User: How can a binder cover exposed hydrophobic side chains on a helical surface while accommodating the charged residues among them? The target is a four helix bundle protein from Cytophagales, and the binder is a 93-residue minibinder.

Target: MFDFQKLTVYHRSKDFRKSIRSLIFENKFDRTTRDQLSRASMSIALNIAEGSSRFTLKDRKHFMVISRGSVFECLAILELLKESQEIT

Starting binder: MLKIRIVVKFIKFLIKNYPDKEILKLMDSDEDFLKVLREFIKKALNPDERKVAEKYIKGAEKGNKEGIEFIALLRSLASIFAYVFNDDDDDDD

Predicted starting complex, target first:
């Protein structure tokens, strides 16, 4: 059960990255926004995968903290894009 | 751009109404996800946003790629958010 749940979230992080790439393609984001969003979304998936391969809880927690930061980065970028559209 | 606005509102709605552990469980069940999604649309979206969200959901039911991708975006982000911000001790098991 628990190992299966961790695999599920990895697959969801890959789906999220694909969705972000589609969102970038559908919209005319500037280069900095595209790069930051692409990098952050990839970092989520890579760090979840890295953490899942670790033997100790300390190592897994380390990679979860990195993933958490990348999730924050994605959400912050999306919030800024939302505000930009609302002002204009 | 209504798509981005709806996505952000969905995450805020879930955080406001559910603990992170519960969000994970809700996103893991197709039935529970659809229930929460319907509540979100009713309670948190204005009429223009609701029309857009309903269009994507109806498209997804018909196999429309854009509708399926919209649903996947909402569900995947909510799952990831709840997973990485959950209590580390509970999720590491």
């Amino acid at each position: 059960m628990f190992d299966f749940q961790k695999l599920t979230v990895y697959h969801r992080s890959k789906d999220f990255r694909k969705s972000i790439r589609s969102l970038i393609f559908e919209n005319k984001f500037d280069r900095t926004t595209r790069d930051q969003l692409s990098r952050a979304s990839m970092s989520i998936a890579l760090n979840i995968a890295e953490g899942s391969s670790r033997f100790t809880l300390k190592d897994r927690k380390h990679f979860m903290v990195i993933s958490r930061g990348s999730v924050f980065e994605c959400l912050a970028i999306l919030e800024l894009l939302k505000e930009s559209q609302e002002i204009t | 751009m209504l798509k981005i606005r709806i996505v952000v509102k969905f995450i805020k709605f879930l955080i406001k109404n559910y603990p992170d552990k519960e969000i994970l469980k809700l996103m893991d069940s197709d039935e529970d996800f659809l229930k929460v999604l319907r509540e979100f649309i009713k309670k948190a979206l204005n009429p223009d946003e609701r029309k857009v969200a309903e269009k994507y959901i109806k498209g997804a039911e018909k196999g429309n790629k854009e509708g399926i991708e919209f649903i996947a975006l909402l569900r995947s982000l909510a799952s990831i958010f709840a997973y990485v911000f959950n209590d580390d001790d509970d999720d590491d098991d």

Reply: It must balance burying nonpolar surface against the cost of stripping water from polar groups. All structures and binding changes discussed here are computational predictions, not observations. Each round modifies the running best, and replacements carry forward only when the variant improves on it.

User: The first round puts threonine in place of the binder's Ile80. What happens?

Reply: Ile80, in the fifth helix, rests against target Arg12, Ser13, Phe16 and Ile44. Predicted binding is weaker with threonine, so isoleucine stays. The variant cannot be placed reliably, but a smaller, more polar residue probably fills this site poorly.

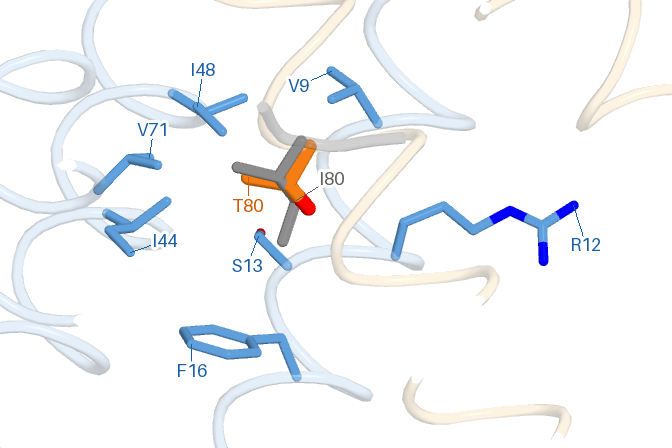
Threonine (orange) in place of Ile80 (gray), with target residues including Arg12, Phe16 and Ile44 in blue. Dashes in these pictures mark polar contacts in a single prediction; the text goes by what most predictions agree on, which may be fewer bonds.

User: What about glutamine in place of Ile80, with aspartate in place of Tyr83?

Reply: Tyr83, a turn beyond that isoleucine, touches target Val9 and Met64. The pair scores below the starting design, and its binding geometry is uncertain. Both replacements bring polar groups to largely nonpolar surface, though their effects cannot be separated.

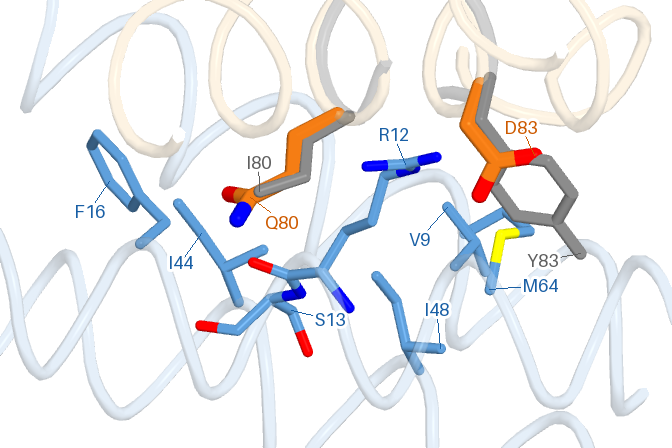
Glutamine in place of Ile80 and aspartate in place of Tyr83, overlaid on the earlier pose, with target Val9, Phe16 and Met64.

User: And aspartate in place of Glu69?

Reply: Glu69, also in the fifth helix, lies near the similarly charged target Glu26. Predicted binding is about unchanged. Aspartate only grazes target Ser19 and Ser22, and a few added contacts elsewhere bring no clear benefit.

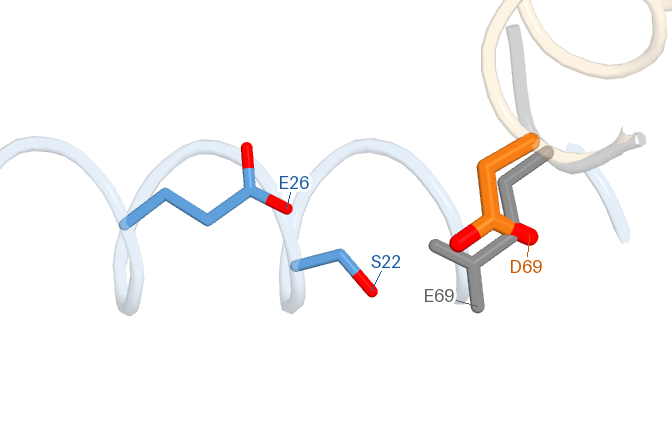
Aspartate in place of Glu69, with target Ser22 and Glu26.

User: How does methionine in place of Phe85 fare?

Reply: Phe85, late in the fifth helix, meets target Arg68, Val71 and Phe72. Methionine is strongly favored by the calculation and enters the running best. It keeps the Arg68 and Phe72 contacts, while binder Ile80, Phe81 and Val84 gain target Val71, Phe72 and Met64, respectively. Its flexibility may let these neighbors settle closer.

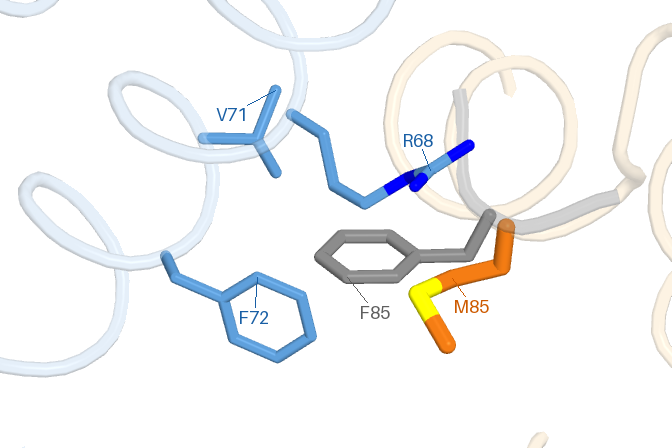
Methionine in place of Phe85, with target Arg68, Val71 and Phe72.

User: What does phenylalanine in place of Leu73 do?

Reply: Leu73, on the same helix, touches target Phe16 and Ser19. The variant is predicted to bind better and becomes the running best. The ring additionally reaches target Ile20, Leu23 and Leu78, probably burying more hydrophobic surface. Binder Ser79 also gains a hydrogen bond to target Arg12.

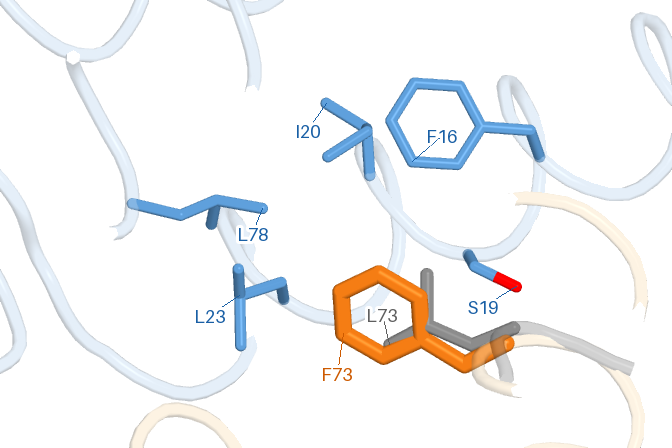
Phenylalanine in place of Leu73, with target Phe16, Ile20, Leu23 and Leu78.

User: What about arginine in place of Glu69?

Reply: Glu69 still sits near target Glu26. Reversing its charge scores level with the running best, so glutamate stays. Arginine merely brushes target Ser19, Ser22 and Glu26, apparently without forming a lasting salt bridge.

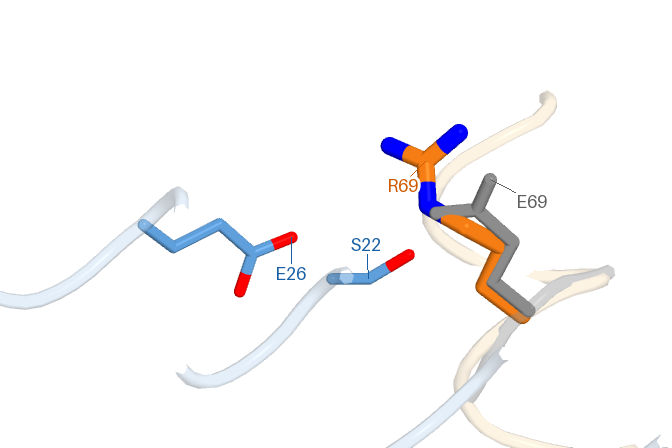
Arginine in place of Glu69, with target Ser22 and Glu26.

User: And phenylalanine in place of Met1, plus tryptophan in place of Phe73?

Reply: Met1, in the opening loop, touches target Asn27 and has a backbone hydrogen bond with Gln85; Phe73 covers the patch around target Phe16 and Leu23. Predicted binding is far weaker, and no dependable arrangement emerges. Tryptophan may be too bulky, but either replacement could be responsible.

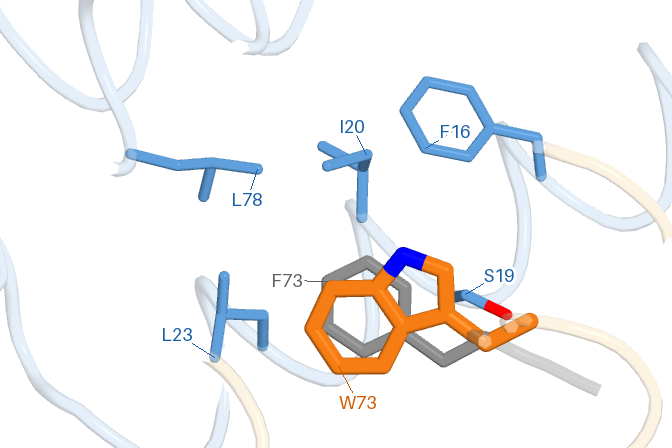
Tryptophan in place of Phe73, with target Phe16, Ile20 and Leu23.

User: How about tryptophan in place of Glu69?

Reply: This removes the negative charge beside target Glu26. It is disfavored by the calculation. The ring hardly engages target Ser19 and Ser22, while the binder loses hydrogen bonds to Gln85 and Arg12, and its Ile4 leaves target Lys82. The bulk may unsettle the wider interface.

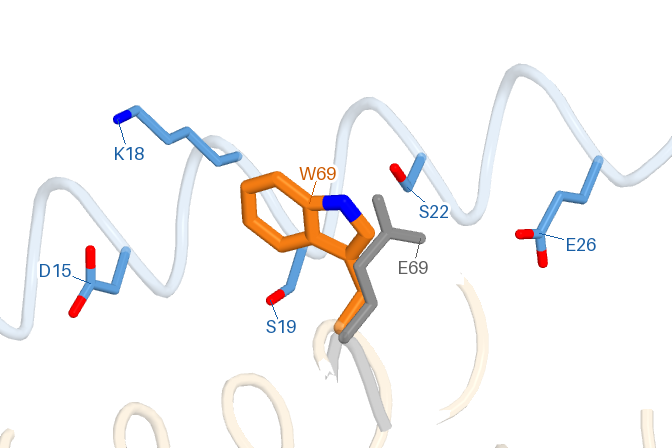
Tryptophan in place of Glu69, with target Ser19, Ser22 and Glu26.

User: What follows from alanine in place of Ser76?

Reply: Ser76, midway along the fifth helix, contacts target Arg12, Asp15 and Phe16, hydrogen bonding to the Phe16 backbone. Alanine scores below the running best. It keeps those neighbors but lacks the hydroxyl, so the missing hydrogen bond is the likely cost.

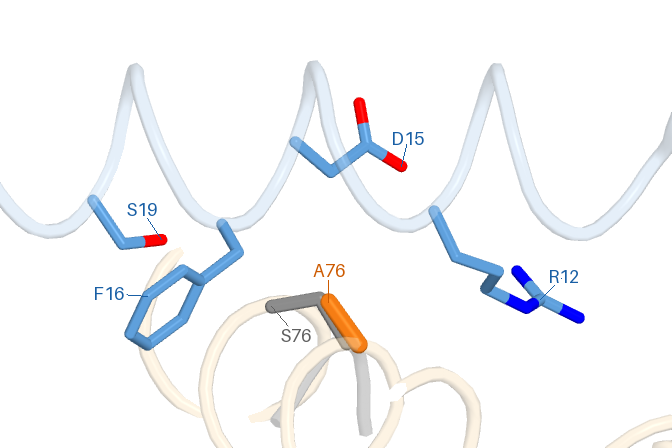
Alanine in place of Ser76, with target Arg12, Asp15 and Phe16.

User: And glutamate in place of Ile80?

Reply: Ile80 now nestles among target Arg12, Ser13, Phe16, Ile44 and Val71. The variant is predicted to bind far worse and has no trustworthy placement. Burying a carboxylate probably costs more than the nearby arginine could repay.

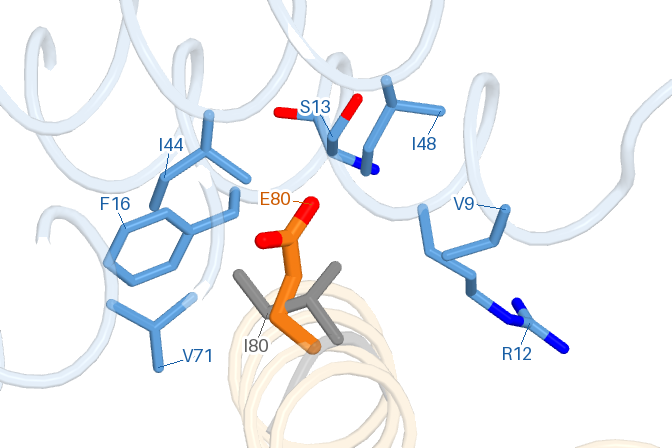
Glutamate in place of Ile80, overlaid on the earlier pose, with target Arg12, Phe16, Ile44 and Val71.

User: What about phenylalanine in place of both Ala72 and Tyr83?

Reply: In the fifth helix, Ala72 skims target Ser19, while Tyr83 lies against Val9, Ile48 and Met64. The calculation strongly disfavors the pair. Binder Phe72 gains nothing, Phe83 loses target Ile48, and backbone hydrogen bonds to target Gln85 and Arg68 disappear. Added bulk, the missing hydroxyl or both could be to blame.

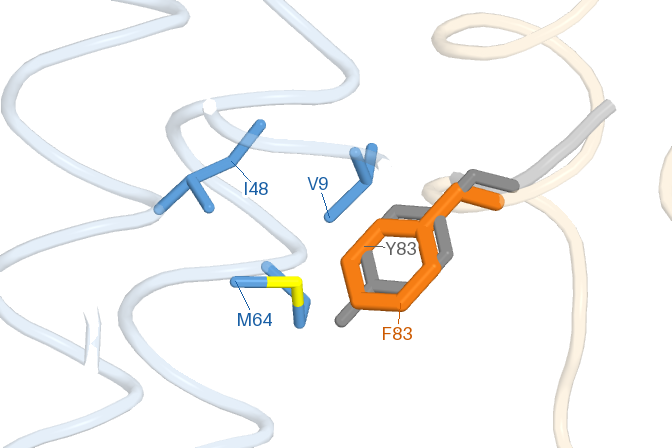
Phenylalanine in place of Tyr83, with target Val9, Ile48 and Met64.

User: How does asparagine in place of Met1 fare, with tyrosine in place of Phe81?

Reply: Met1 contacts target Asn27 and Gln85, and Phe81, in the fifth helix, covers Val71, Phe72 and Leu75. Predicted binding is stronger, and both replacements carry forward. Asn1 hydrogen bonds to target Asn27, while Tyr81 preserves the ring's contacts. The new bond may help, though this round isolates neither replacement.

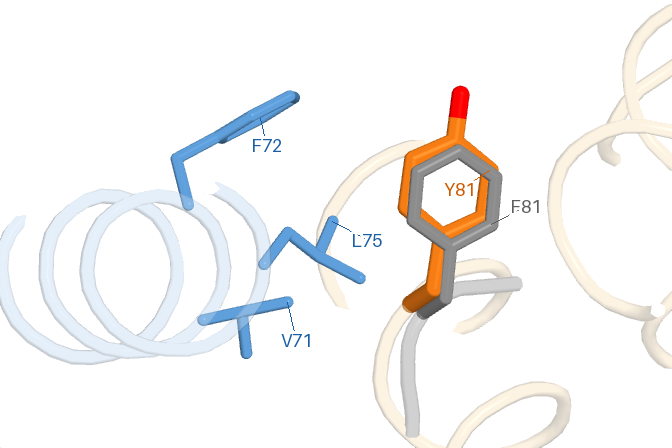
Tyrosine in place of Phe81, with target Val71, Phe72 and Leu75.

User: And valine in place of Lys12?

Reply: Lys12, in the binder's first helix, forms a salt bridge with target Glu79. The calculation is essentially indifferent, so lysine remains. Valine makes no persistent target contact, suggesting that the bridge contributes little.

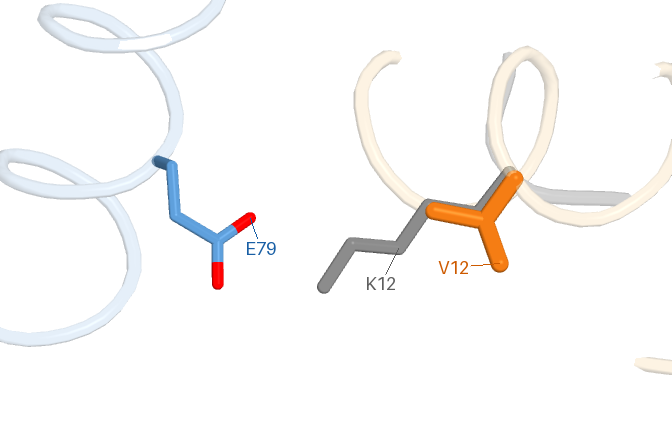
Valine in place of Lys12, with target Glu79.

User: What about lysine in place of Glu69, with glycine in place of Ala78?

Reply: Glu69 neighbors target Glu26, whereas Ala78, on the same helix, has no regular target partner. Predicted binding is similar, and neither replacement is kept. Lysine grazes target Ser19 and Ser22, and glycine stays uninvolved. Binder Glu66 approaches target Glu26, and some packing on target Lys82 and Leu75 is lost, perhaps offsetting any relief from repulsion.

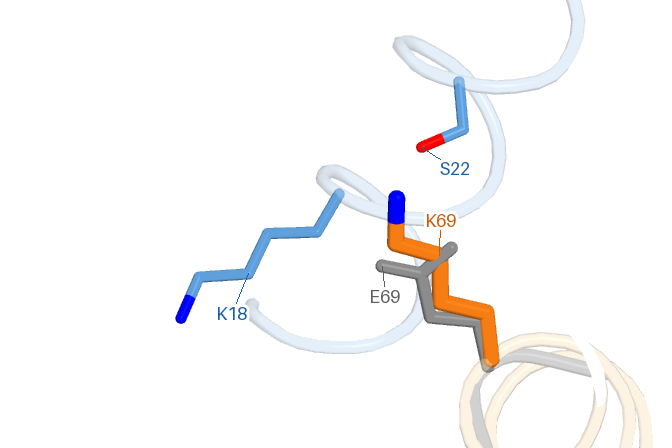
Lysine in place of Glu69, with target Lys18 and Ser22.

User: What does leucine in place of Asn1 do?

Reply: Asn1 hydrogen bonds to target Asn27. Leucine scores below the running best. It instead leans on target Gln85 and makes a backbone hydrogen bond there, which apparently does not compensate for losing the Asn27 bond.

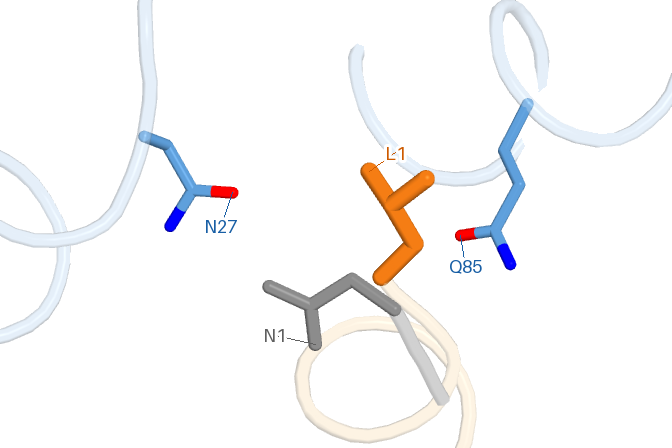
Leucine in place of Asn1, with target Asn27 and Gln85.

User: And aspartate in place of Asn64, with threonine in place of Ala72?

Reply: Asn64 occupies a loop without sustained target contact, and Ala72 scarcely reaches target Ser19. The pair roughly ties with the running best in the calculation and is dropped. Asp64 remains uninvolved, Thr72 meets target Asp15, and binder Phe73 regains target Leu78, a contact that comes and goes. These additions seem to matter little.

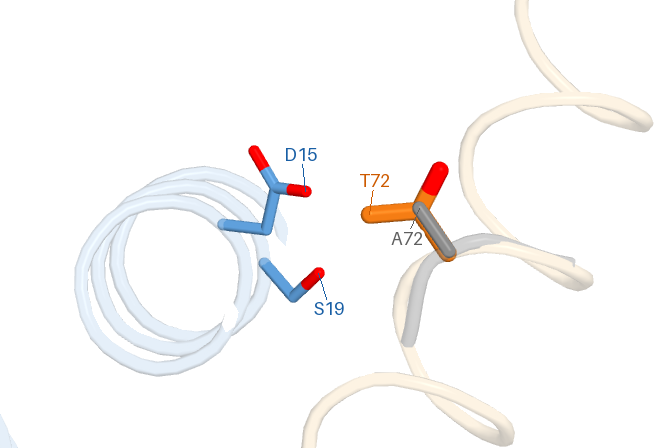
Threonine in place of Ala72, with target Asp15 and Ser19.

User: What happens with phenylalanine in place of Met85?

Reply: Met85 rests on target Arg68 and Phe72. With the original residue restored, predicted binding is weaker. The ring touches both partners, but binder Tyr81 loses target Phe72, supporting the idea that methionine leaves its neighbors room to pack.

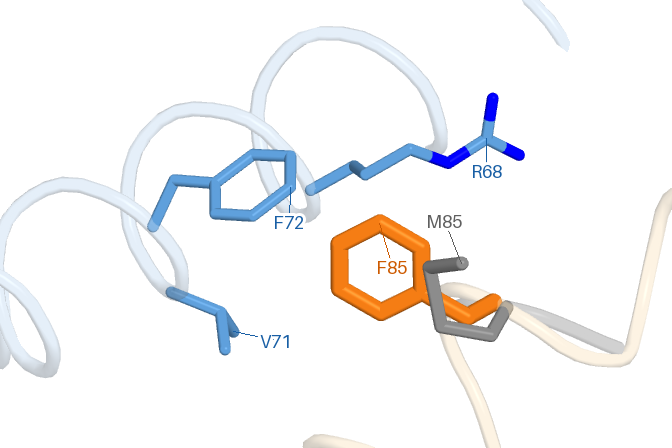
Phenylalanine in place of Met85, with target Arg68, Val71 and Phe72.

User: How about glutamate in place of Arg5, with histidine in place of Phe73?

Reply: Arg5, in the first helix, lies against target Lys82; Phe73 covers target Phe16, Ser19, Ile20 and Leu23. This variant scores far below the running best, with its position on the target unresolved. Histidine may be too polar for that patch, but the charge reversal could also contribute.

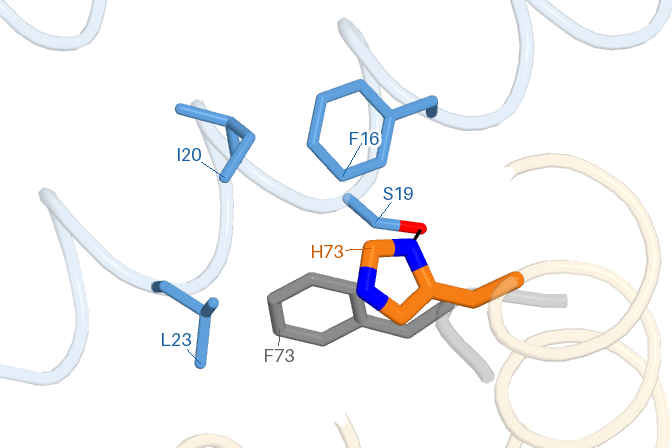
Histidine in place of Phe73, with target Phe16, Ser19, Ile20 and Leu23.

User: Which design is best overall?

Reply: The design from the twelfth round, carrying Asn1, Phe73, Tyr81 and Met85, is predicted to bind far better than the start, with a confidently modelled interface.

Its sequence: NLKIRIVVKFIKFLIKNYPDKEILKLMDSDEDFLKVLREFIKKALNPDERKVAEKYIKGAEKGNKEGIEFIAFLRSLASIYAYVMNDDDDDDD

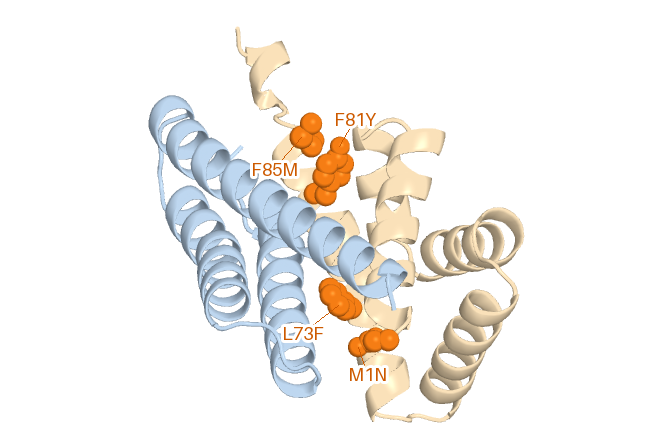
The final complex, with the target pale blue, the binder pale orange and side chains differing from the start as orange spheres.

User: So what does this target want from a binder?

Reply: The predictions favor a closely fitted, mostly hydrophobic face on the binder's fifth helix. That means phenylalanine at 73 against target Phe16, Ile20 and Leu23, isoleucine at 80 against target Phe16 and Ile44, and flexible methionine at 85 beside an aromatic ring at 81. They also favor well-placed polar groups: Ser76 bonding to the target's Phe16 backbone, and probably Asn1 bonding to target Asn27. Tyr83 is prudent to keep, although it is never varied alone.

Changing the charges at binder positions 12 and 69 offers little predicted gain. The calculations argue against polar or charged residues at 80, tryptophan at 69 and phenylalanine at 85, and, less certainly because the evidence comes from paired replacements, against tryptophan or histidine at 73.